# Fitting an antibody to a polar cupin surface

How does an antibody grip a surface rich in glutamates and histidines? Such groups are comfortable in water, so covering them has a cost that hydrogen bonds, salt bridges and packing must repay. Our target is a cupin domain-containing protein, and our binder is an antibody Fv.

Target: MQIISGRSGAPSITATGTFTGQVFQDPVLGGRDDVKINTVIFTPCSRTYWHHHENGQLLQVFRGKGFVCGADGVPRVIAEGDTVWIEPGERHWHGGTAETLLGHTAITLGGTEWLEEVSEEEHAEAARVNGLAGDTAVSSPASSPAGA

Starting design: VH: QVQLQQSDAELVKPGASVKISCKASGYTLRTNVFHWVKQKPEQGLEWIGYIDIRSGRTKYNEKFKGKATLTADKSSSTAYMQLNSLTSEDSAVYFCKMYLGLYWGQGTTLTVSS VL: DIVMTQSQKFMSTSLGNRVSVTCKASQNVGDNLAWFQQKPGQSPKTLIYSNSLRASGVPDRFTGSGSGTDFTLTINNVQSEDLAEYFCQQGFINPHTFGGGTKLEIK

Predicted complex (target, then binder):
């Protein structure tokens, strides 16, 4: 049994490379092959690339509102108090809405394979299909992927 | 466990096209992301691209756009790669792989000869 | 594109020795690094994925280490069946590029 202090004083990490926009991580549990636990904060519009985890991932939302999109390609809103189970090998992405940050714990099981960036168009579509006011701030996201 | 079975070796003439298959059998995970890899004799490996056979989404190495076309048949868990306008530079062994590279096909040898 | 460099194309060793195969990425790839073994006439076999995770059935004398841009595959107690070529691949940013390979010869 391990008890991990929530007040370790370790600096937060800026997530890079496979994230769009500003995303911050606080490691909670690492140095294991079977499980990694991070606290993750997505700023508005920020998000992961598409990816999948060898043995699945659990997300527990503790703050704000965001999107998750799994293998069915249907983006869904997640909000404070929600728990998301992502199946082993399930291609997915998650991030904040255009108006809100998203804070969640991520419990990642096994290895990760990163895929393509989630475009501005895909992110805007997530807002539209969920009836969010993001449509009023219509963007023409032909922009290239930002290097993270 | 998952097994990836690729189609047989091909001998073709320059200018022709060929379609290589990769069929997954056994337990498949919820995503069916198939990667394709080229290996020329006595040379290294090149990533061609992938297809998610569930959605039909593809991503290509820019070097292979126009050369390779990735398609799939979801109902048979089979990925396909078509190679067009063949030249001697396309002579290679082509592999499919999936699931973080834990499963590799046996390879398909393509020989382009006049 | 991320360039993956395996600076040693050939290595020679004796049974029981330790060898280290190196791989350098032109930019940070985190832990998105895999190692493959390829014996003559065979398809590649995954040894290590996600930098340090050993694939099922791979002997524990194979270990992956490093991070970011510098990665090492260590083979302890080299056996005769380890005669092969070893490749790294980054799975971080498309295209998922490979290293040029390192051929291990056993005296």
């Amino acid at each position: 049994m391990q008890i991990i202090s929530g007040r370790s004083g370790a600096p937060s990490i800026t997530a890079t490379g496979t994230f769009t926009g500003q995303v911050f991580q606080d490691p909670v549990l690492g140095g294991r092959d079977d499980v990694k636990i991070n606290t993750v904060i997505f700023t508005p519009c920020s998000r992961t690339y598409w990816h999948h985890h060898e043995n699945g991932q659990l997300l527990q939302v503790f703050r704000g509102k965001g999107f998750v999109c799994g293998a069915d390609g249907v983006p869904r809103v997640i909000a404070e108090g929600d728990t998301v189970w992502i199946e082993p090998g399930e291609r997915h992405w998650h991030g904040g809405t255009a108006e809100t940050l998203l804070g969640h714990t991520a419990i990642t099981l096994g290895g990760t394979e990163w895929l393509e960036e989630v475009s501005e168009e895909e992110h805007a579509e997530a807002a539209r299909v969920n009836g969010l006011a993001g449509d009023t701030a219509v963007s023409s996201p032909a922009s290239s992927p930002a290097g993270a | 466990q998952v097994q990836l079975q690729q189609s047989d070796a091909e001998l073709v003439k320059p200018g022709a096209s060929v379609k290589i298959s990769c069929k997954a059998s056994g337990y498949t995970l919820r995503t069916n992301v198939f990667h394709w890899v080229k290996q020329k004799p006595e040379q290294g490996l090149e990533w061609i691209g992938y297809i998610d056979i569930r959605s039909g989404r593809t991503k290509y190495n820019e070097k292979f756009k126009g050369k390779a076309t990735l398609t799939a048949d979801k109902s048979s868990s089979t990925a396909y790669m078509q190679l067009n306008s063949l030249t001697s530079e396309d002579s290679a062994v082509y592999f499919c792989k999936m699931y973080l590279g834990l499963y590799w096909g046996q390879g398909t040898t393509l020989t382009v000869s006049s | 594109d991320i360039v993956m460099t395996q600076s040693q194309k050939f290595m020679s060793t004796s049974l029981g020795n330790r060898v280290s195969v190196t791989c350098k990425a032109s930019q940070n790839v985190g832990d998105n690094l895999a190692w493959f073994q390829q014996k003559p006439g065979q398809s590649p076999k995954t040894l290590i994925y996600s930098n340090s995770l050993r694939a099922s059935g791979v002997p524990d004398r194979f270990t992956g280490s490093g991070s970011g841009t510098d990665f090492t595959l260590t083979i302890n107690n080299v056996q005769s069946e380890d005669l092969a070529e070893y490749f790294c691949q980054q799975g971080f940013i498309n295209p998922h590029t490979f290293g040029g390979g390192t051929k291990l010869e056993i005296k």

Every structure and outcome here is a model's prediction, untested by experiment. H: and L: mark heavy- and light-chain residues, numbered sequentially along each chain; unprefixed residues belong to the target. Each candidate is compared with the parent, the best design so far.

## CDR-H3 and the surrounding loops

Problem: What does H:Y99F/L:L53K/L:G91S do to the starting design?

Solution: It is predicted to be beneficial and becomes the parent. Without its hydroxyl, H:F99 gives up a hydrogen bond to the E54 backbone but extends its packing to H52, H53 and E113. In CDR-L2, leucine lay against D33 and G110; lysine hydrogen-bonds to the D33 backbone and pairs with acidic E54. In CDR-L3, L:S91 gains a backbone-to-backbone hydrogen bond with W114. Any of these edits could contribute.

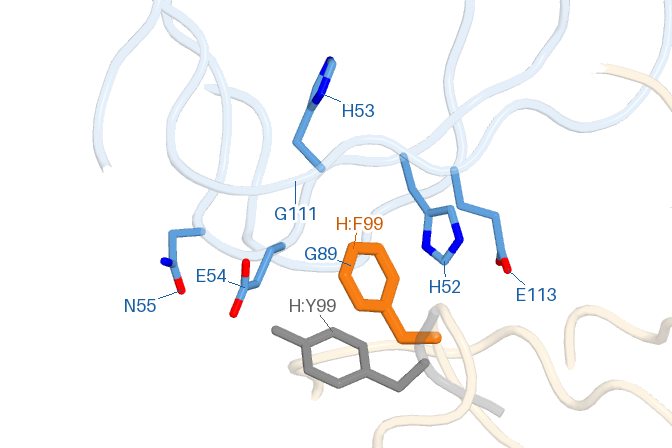
H:Y99F near H52, H53, E54 and E113, with the old side chain gray, the new one orange and target residues blue. These views use one predicted model apiece and draw its polar contacts as dashes; the text follows the consensus of the predictions, so the two can differ.

Problem: What follows from H:L100S, next door in CDR-H3?

Solution: The edit is predicted to be deleterious. Serine keeps the backbone hydrogen bond to E113 but loses leucine's packing against G111 and E113. Although H:F99 now reaches G111 and T112, that apparently cannot replace the nonpolar bulk.

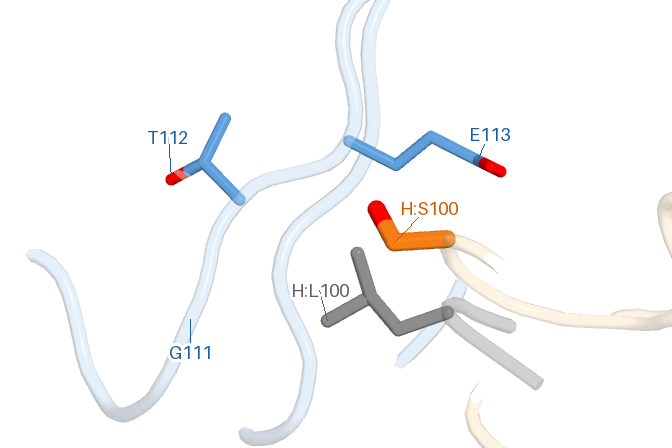
H:L100S beside G111, T112 and E113.

Problem: How does H:R30Y/H:S55T/H:F99G fare?

Solution: This combination is predicted to be deleterious. In CDR-H1, tyrosine exchanges arginine's contact with P88 for E87 and E90. In CDR-H2, threonine loses serine's hydrogen bond to R91, while glycine removes all the ring's packing at H:99. We cannot separate their effects.

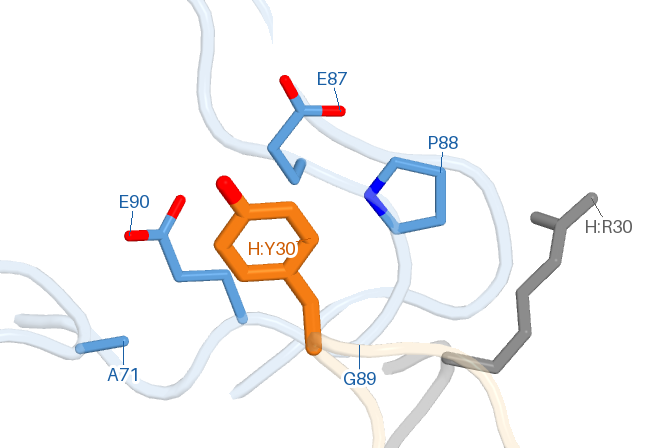
H:R30Y near E87, P88 and E90, with the old binder overlaid on the new pose.

Problem: What about an aromatic ring, with H:L100Y?

Solution: The change is predicted to be deleterious. Tyrosine packs more widely than leucine and hydrogen-bonds to the backbones of H52, E54 and G111. However, the backbone bond to E113 disappears, as does the H:S55 bond to R91. Perhaps fitting the ring disturbs its surroundings.

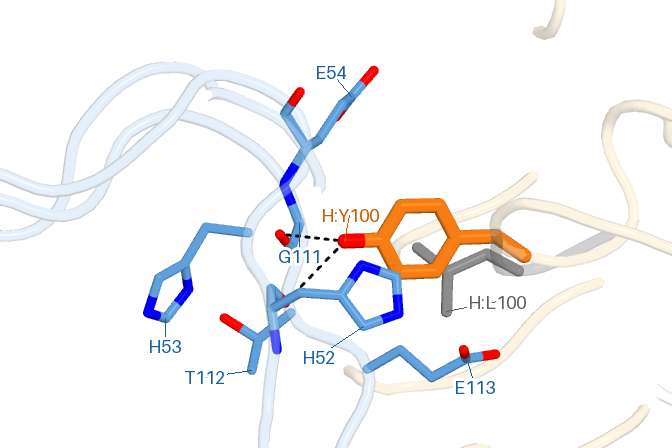
H:L100Y among H52, E54, G111, T112 and E113.

Problem: And a positive charge, with H:L100R?

Solution: Arginine is also predicted to be deleterious. It hydrogen-bonds to the T112 backbone but forms no salt bridge with E113. Meanwhile, L:D31 loses its bridge to K36, and framework residue L:Y49 leaves E54. Together, these substitutions suggest a space suited to a medium-sized nonpolar side chain.

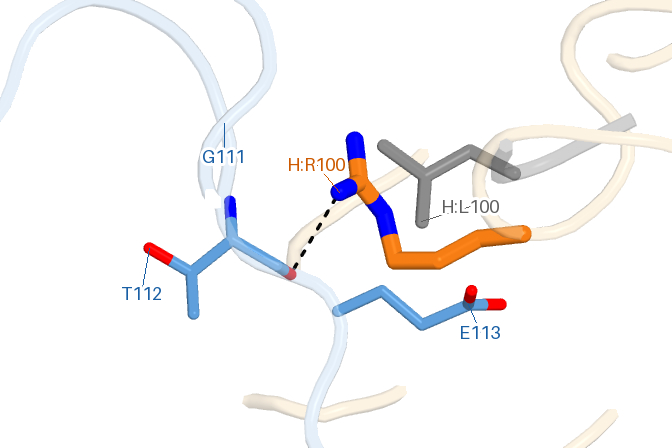
H:L100R beside G111, T112 and E113.

## Charged pairs and their neighbors

Problem: What is the effect of H:D52V/L:D31E/L:F92N?

Solution: It is predicted to be strongly deleterious. In CDR-H2, valine still touches R91 but cannot form aspartate's salt bridge. In CDR-L1, the longer glutamate loses the bridge to K36 despite keeping the charge. In CDR-L3, asparagine only grazes G17 and T18, where phenylalanine rested. These losses plausibly add up, though their shares are unknown.

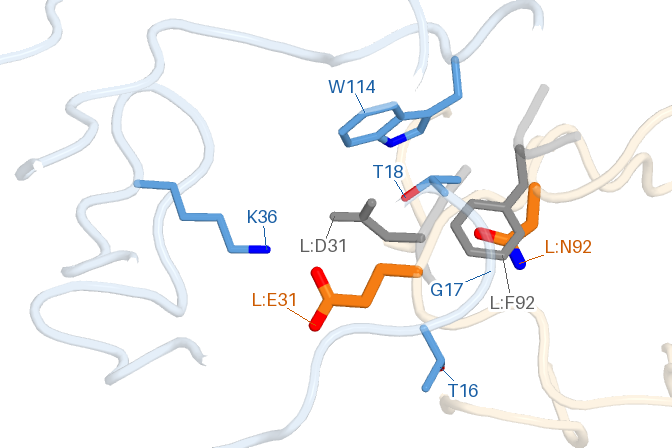
L:F92N and L:D31E near G17, T18 and K36.

Problem: How does CDR-L2 respond to L:S50F?

Solution: The candidate is predicted to be deleterious. Serine hardly reached G111 and T112, whereas phenylalanine sits against G111, and L:K53 gains a bridge to D34. Yet CDR-H2 loses contacts with R91 and E116, suggesting that the added bulk shifts the fit across the interface.

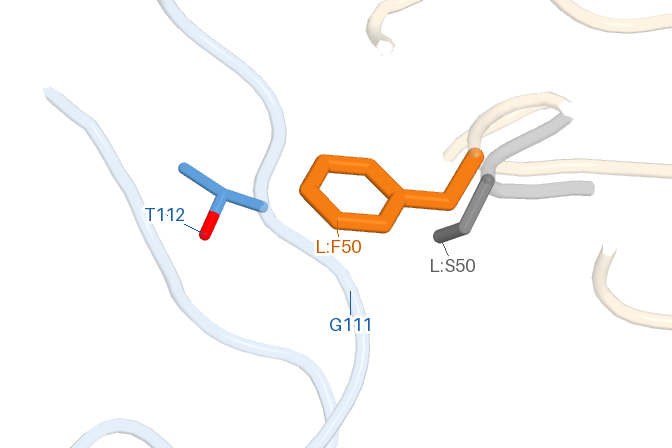
L:S50F beside G111 and T112.

Problem: What comes of H:L29R/H:H35W/H:F99R?

Solution: Together they are predicted to be strongly deleterious. H:L29 only brushed P88, and arginine finds no lasting partner there. H:W35 retains histidine's hydrogen bond to E113 and adds packing on L115. H:R99 trades the ring's broad packing for a salt bridge with E54. Crowding or poorly accommodated charge could be responsible, but no edit is isolated.

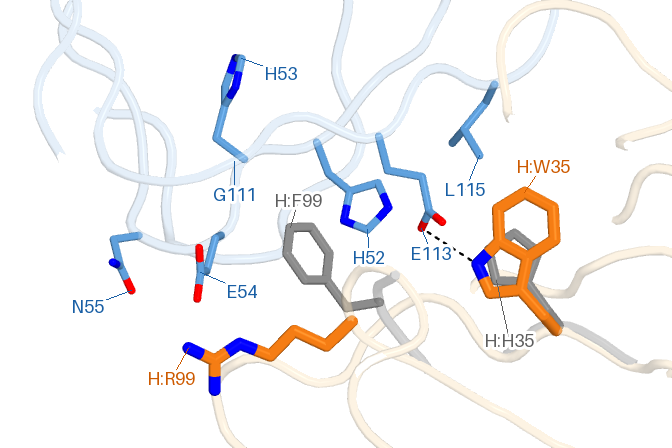
H:F99R and H:H35W near H52, E54, E113 and L115.

## Around CDR-L3 and CDR-L1

Problem: What happens when a methyl branch moves, in L:I93L?

Solution: The edit is predicted to be beneficial and is carried forward. Isoleucine scarcely met G17, while leucine packs against the target's Y49. Branching farther from the backbone probably helps it reach that ring. H:R30 also gains a hydrogen bond to N55.

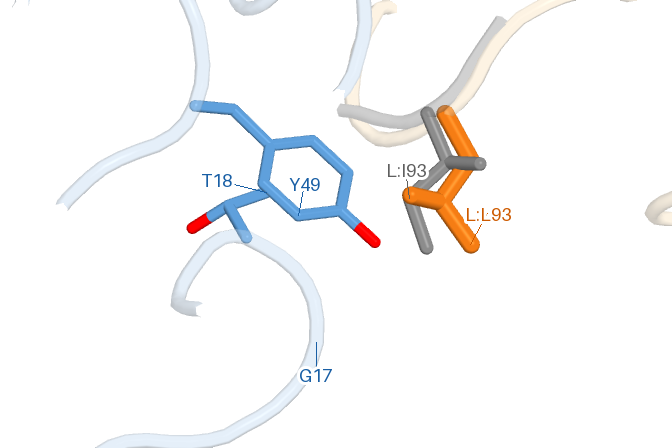
L:I93L near the target's G17, T18 and Y49.

Problem: Where does H:R30M/H:L102Q/L:L93N take this parent?

Solution: The set is predicted to be deleterious. None of the new residues holds a steady target contact: H:30 leaves N55 and P88, H:102 in CDR-H3 leaves E54, and L:93 leaves Y49. Replacing the leucines with polar amides may matter, though the blame cannot be assigned.

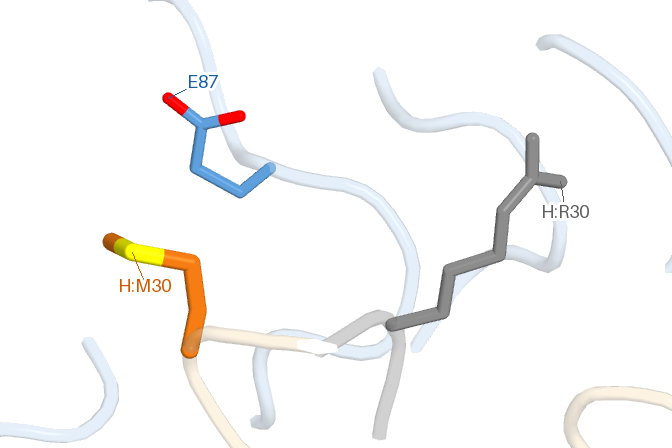
H:R30M near E87, with the old binder overlaid on the new pose.

Problem: What does L:N94L do in CDR-L3?

Solution: Leucine is predicted to be beneficial, giving a new parent. Asparagine packed against L115; leucine keeps that contact and extends to E116. A hydrocarbon side chain probably suits L115 better than an amide, which prefers hydrogen-bond partners.

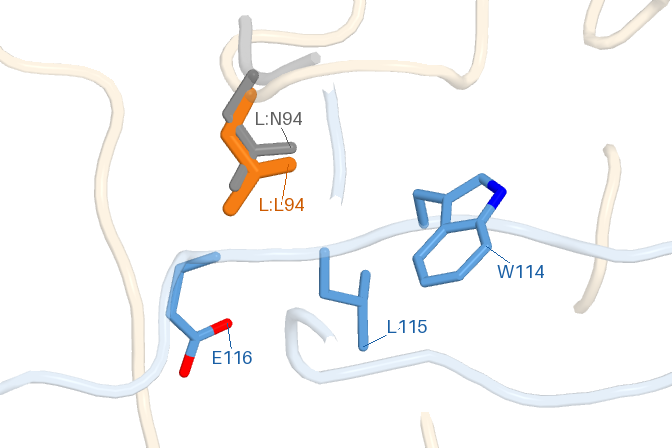
L:N94L beside W114, L115 and E116.

Problem: What about L:N32P in CDR-L1?

Solution: Proline is predicted to be neutral, so the parent stays. Both residues only skim T112 and W114, which may explain the tolerance. Some heavy-chain contacts rearrange, with little net effect.

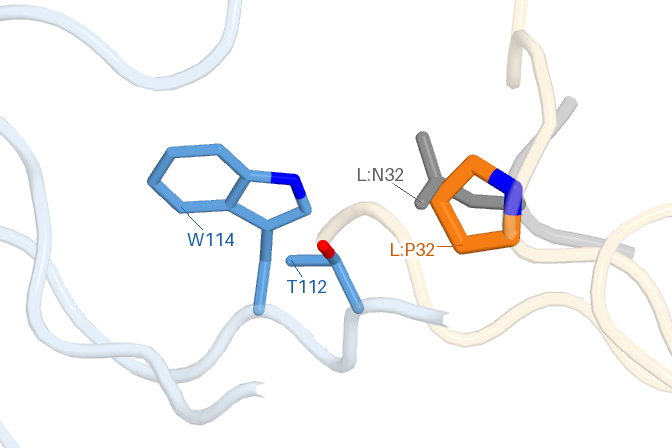
L:N32P near T112 and W114.

## CDR-H1 and the edge of the site

Problem: How does H:R30Y/H:N32S/H:F99G compare with the parent?

Solution: It is predicted to be neutral and is not adopted. Tyrosine swaps the N55 hydrogen bond for packing on E87 and E90, while H:32 remains marginal to G89. Glycine again erases the H:99 contacts, and the contacts do not explain why this is tolerated. We therefore cannot call H:F99 essential, or blame its removal alone for the earlier H:R30Y/H:S55T/H:F99G result.

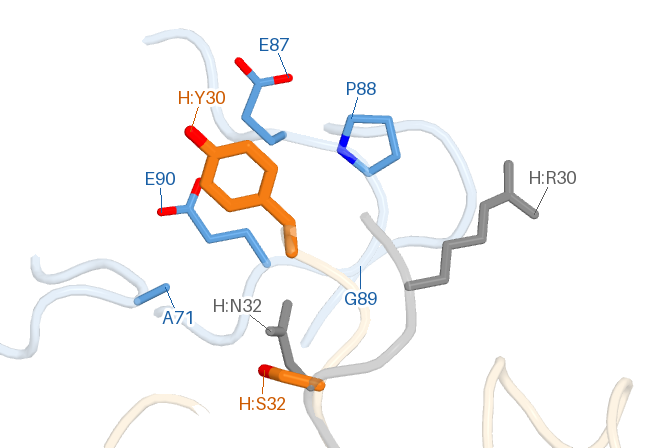
H:R30Y and H:N32S near E87, G89 and E90, with the old binder overlaid on the new pose.

Problem: What does reversing a charge, with H:R30E, do?

Solution: The reversal is predicted to be neutral. Glutamate loses the N55 bond but lies against E87 and forms a backbone-to-backbone hydrogen bond with E90. Water may screen the like charges here.

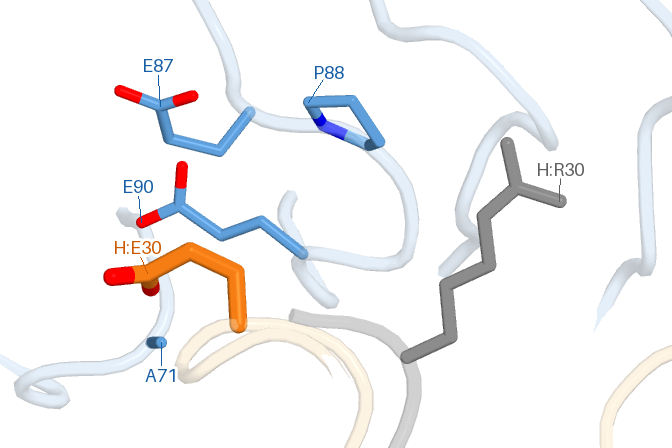
H:R30E near E87, P88 and E90, with the old binder overlaid on the new pose.

Problem: And H:R30F?

Solution: This too is predicted to be neutral, leaving the parent unchanged. The ring packs against E87 in place of the bond to N55. Positive, negative and aromatic residues perform similarly, suggesting that H:30 contributes little specificity.

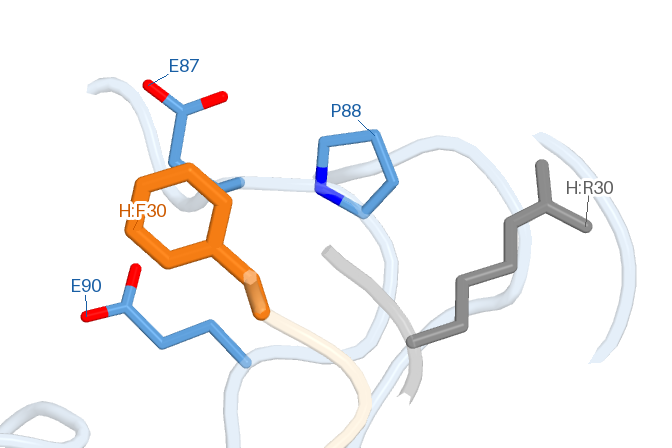
H:R30F near E87, P88 and E90, with the old binder overlaid on the new pose.

## CDR-H2

Problem: What is the outcome of H:Y50R?

Solution: It is predicted to be strongly deleterious. Tyrosine packed against R91, L115 and E116 and hydrogen-bonded to E116. Arginine gains a salt bridge with E116 but loses that packing and brings positive charge close to R91, whose contacts with H:S55 and H:R57 also suffer. Repulsion and lost packing probably outweigh the new bridge.

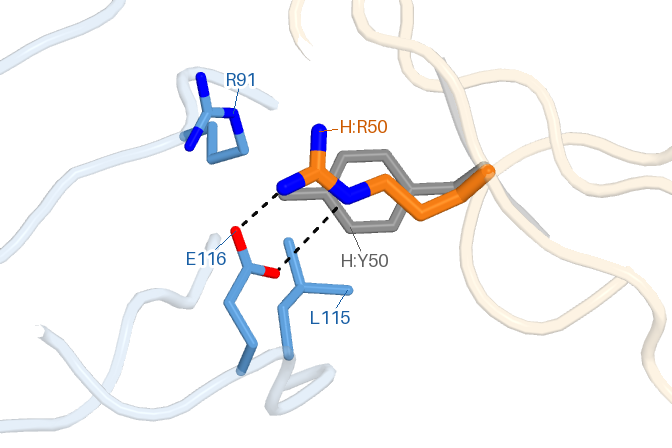
H:Y50R among R91, L115 and E116.

## What this target wants

The best design carries H:Y99F/L:L53K/L:G91S/L:I93L/L:N94L. It is predicted to be far better than the start, with a confidently modelled interface.

Final design: VH: QVQLQQSDAELVKPGASVKISCKASGYTLRTNVFHWVKQKPEQGLEWIGYIDIRSGRTKYNEKFKGKATLTADKSSSTAYMQLNSLTSEDSAVYFCKMFLGLYWGQGTTLTVSS VL: DIVMTQSQKFMSTSLGNRVSVTCKASQNVGDNLAWFQQKPGQSPKTLIYSNSKRASGVPDRFTGSGSGTDFTLTINNVQSEDLAEYFCQQSFLLPHTFGGGTKLEIK

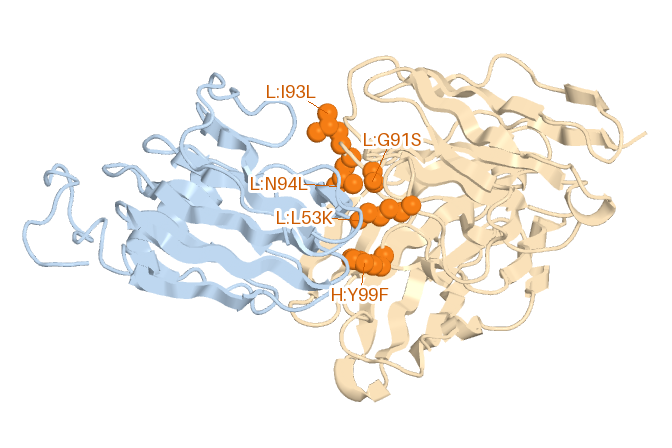
The final complex, with the target pale blue, the binder pale orange and side chains that differ from the start as orange spheres.

The predictions favor shaped nonpolar contacts amid polar ones. The clearest evidence supports leucine at H:100 against G111 and E113, leucine at L:93 against Y49, leucine at L:94 against L115 and E116, and tyrosine at H:50 across R91, L115 and E116.

The favored model also pairs H:D52 and H:S55 with R91, L:D31 with K36, H:H35 with E113, L:K53 with the D33 backbone, and L:S91 with the W114 backbone. Aromatic H:F99 and L:F92 cover H52–E54 and G17–T18, respectively. These residues were changed only in combinations, so their individual worth is less certain. H:30 and L:32 appear tolerant.

The predictions argue against arginine at H:50, a bulky ring at L:50, and small polar, aromatic or positive replacements at H:100. On this acidic surface, they favor a new contact that preserves the surrounding fit over charge matching alone.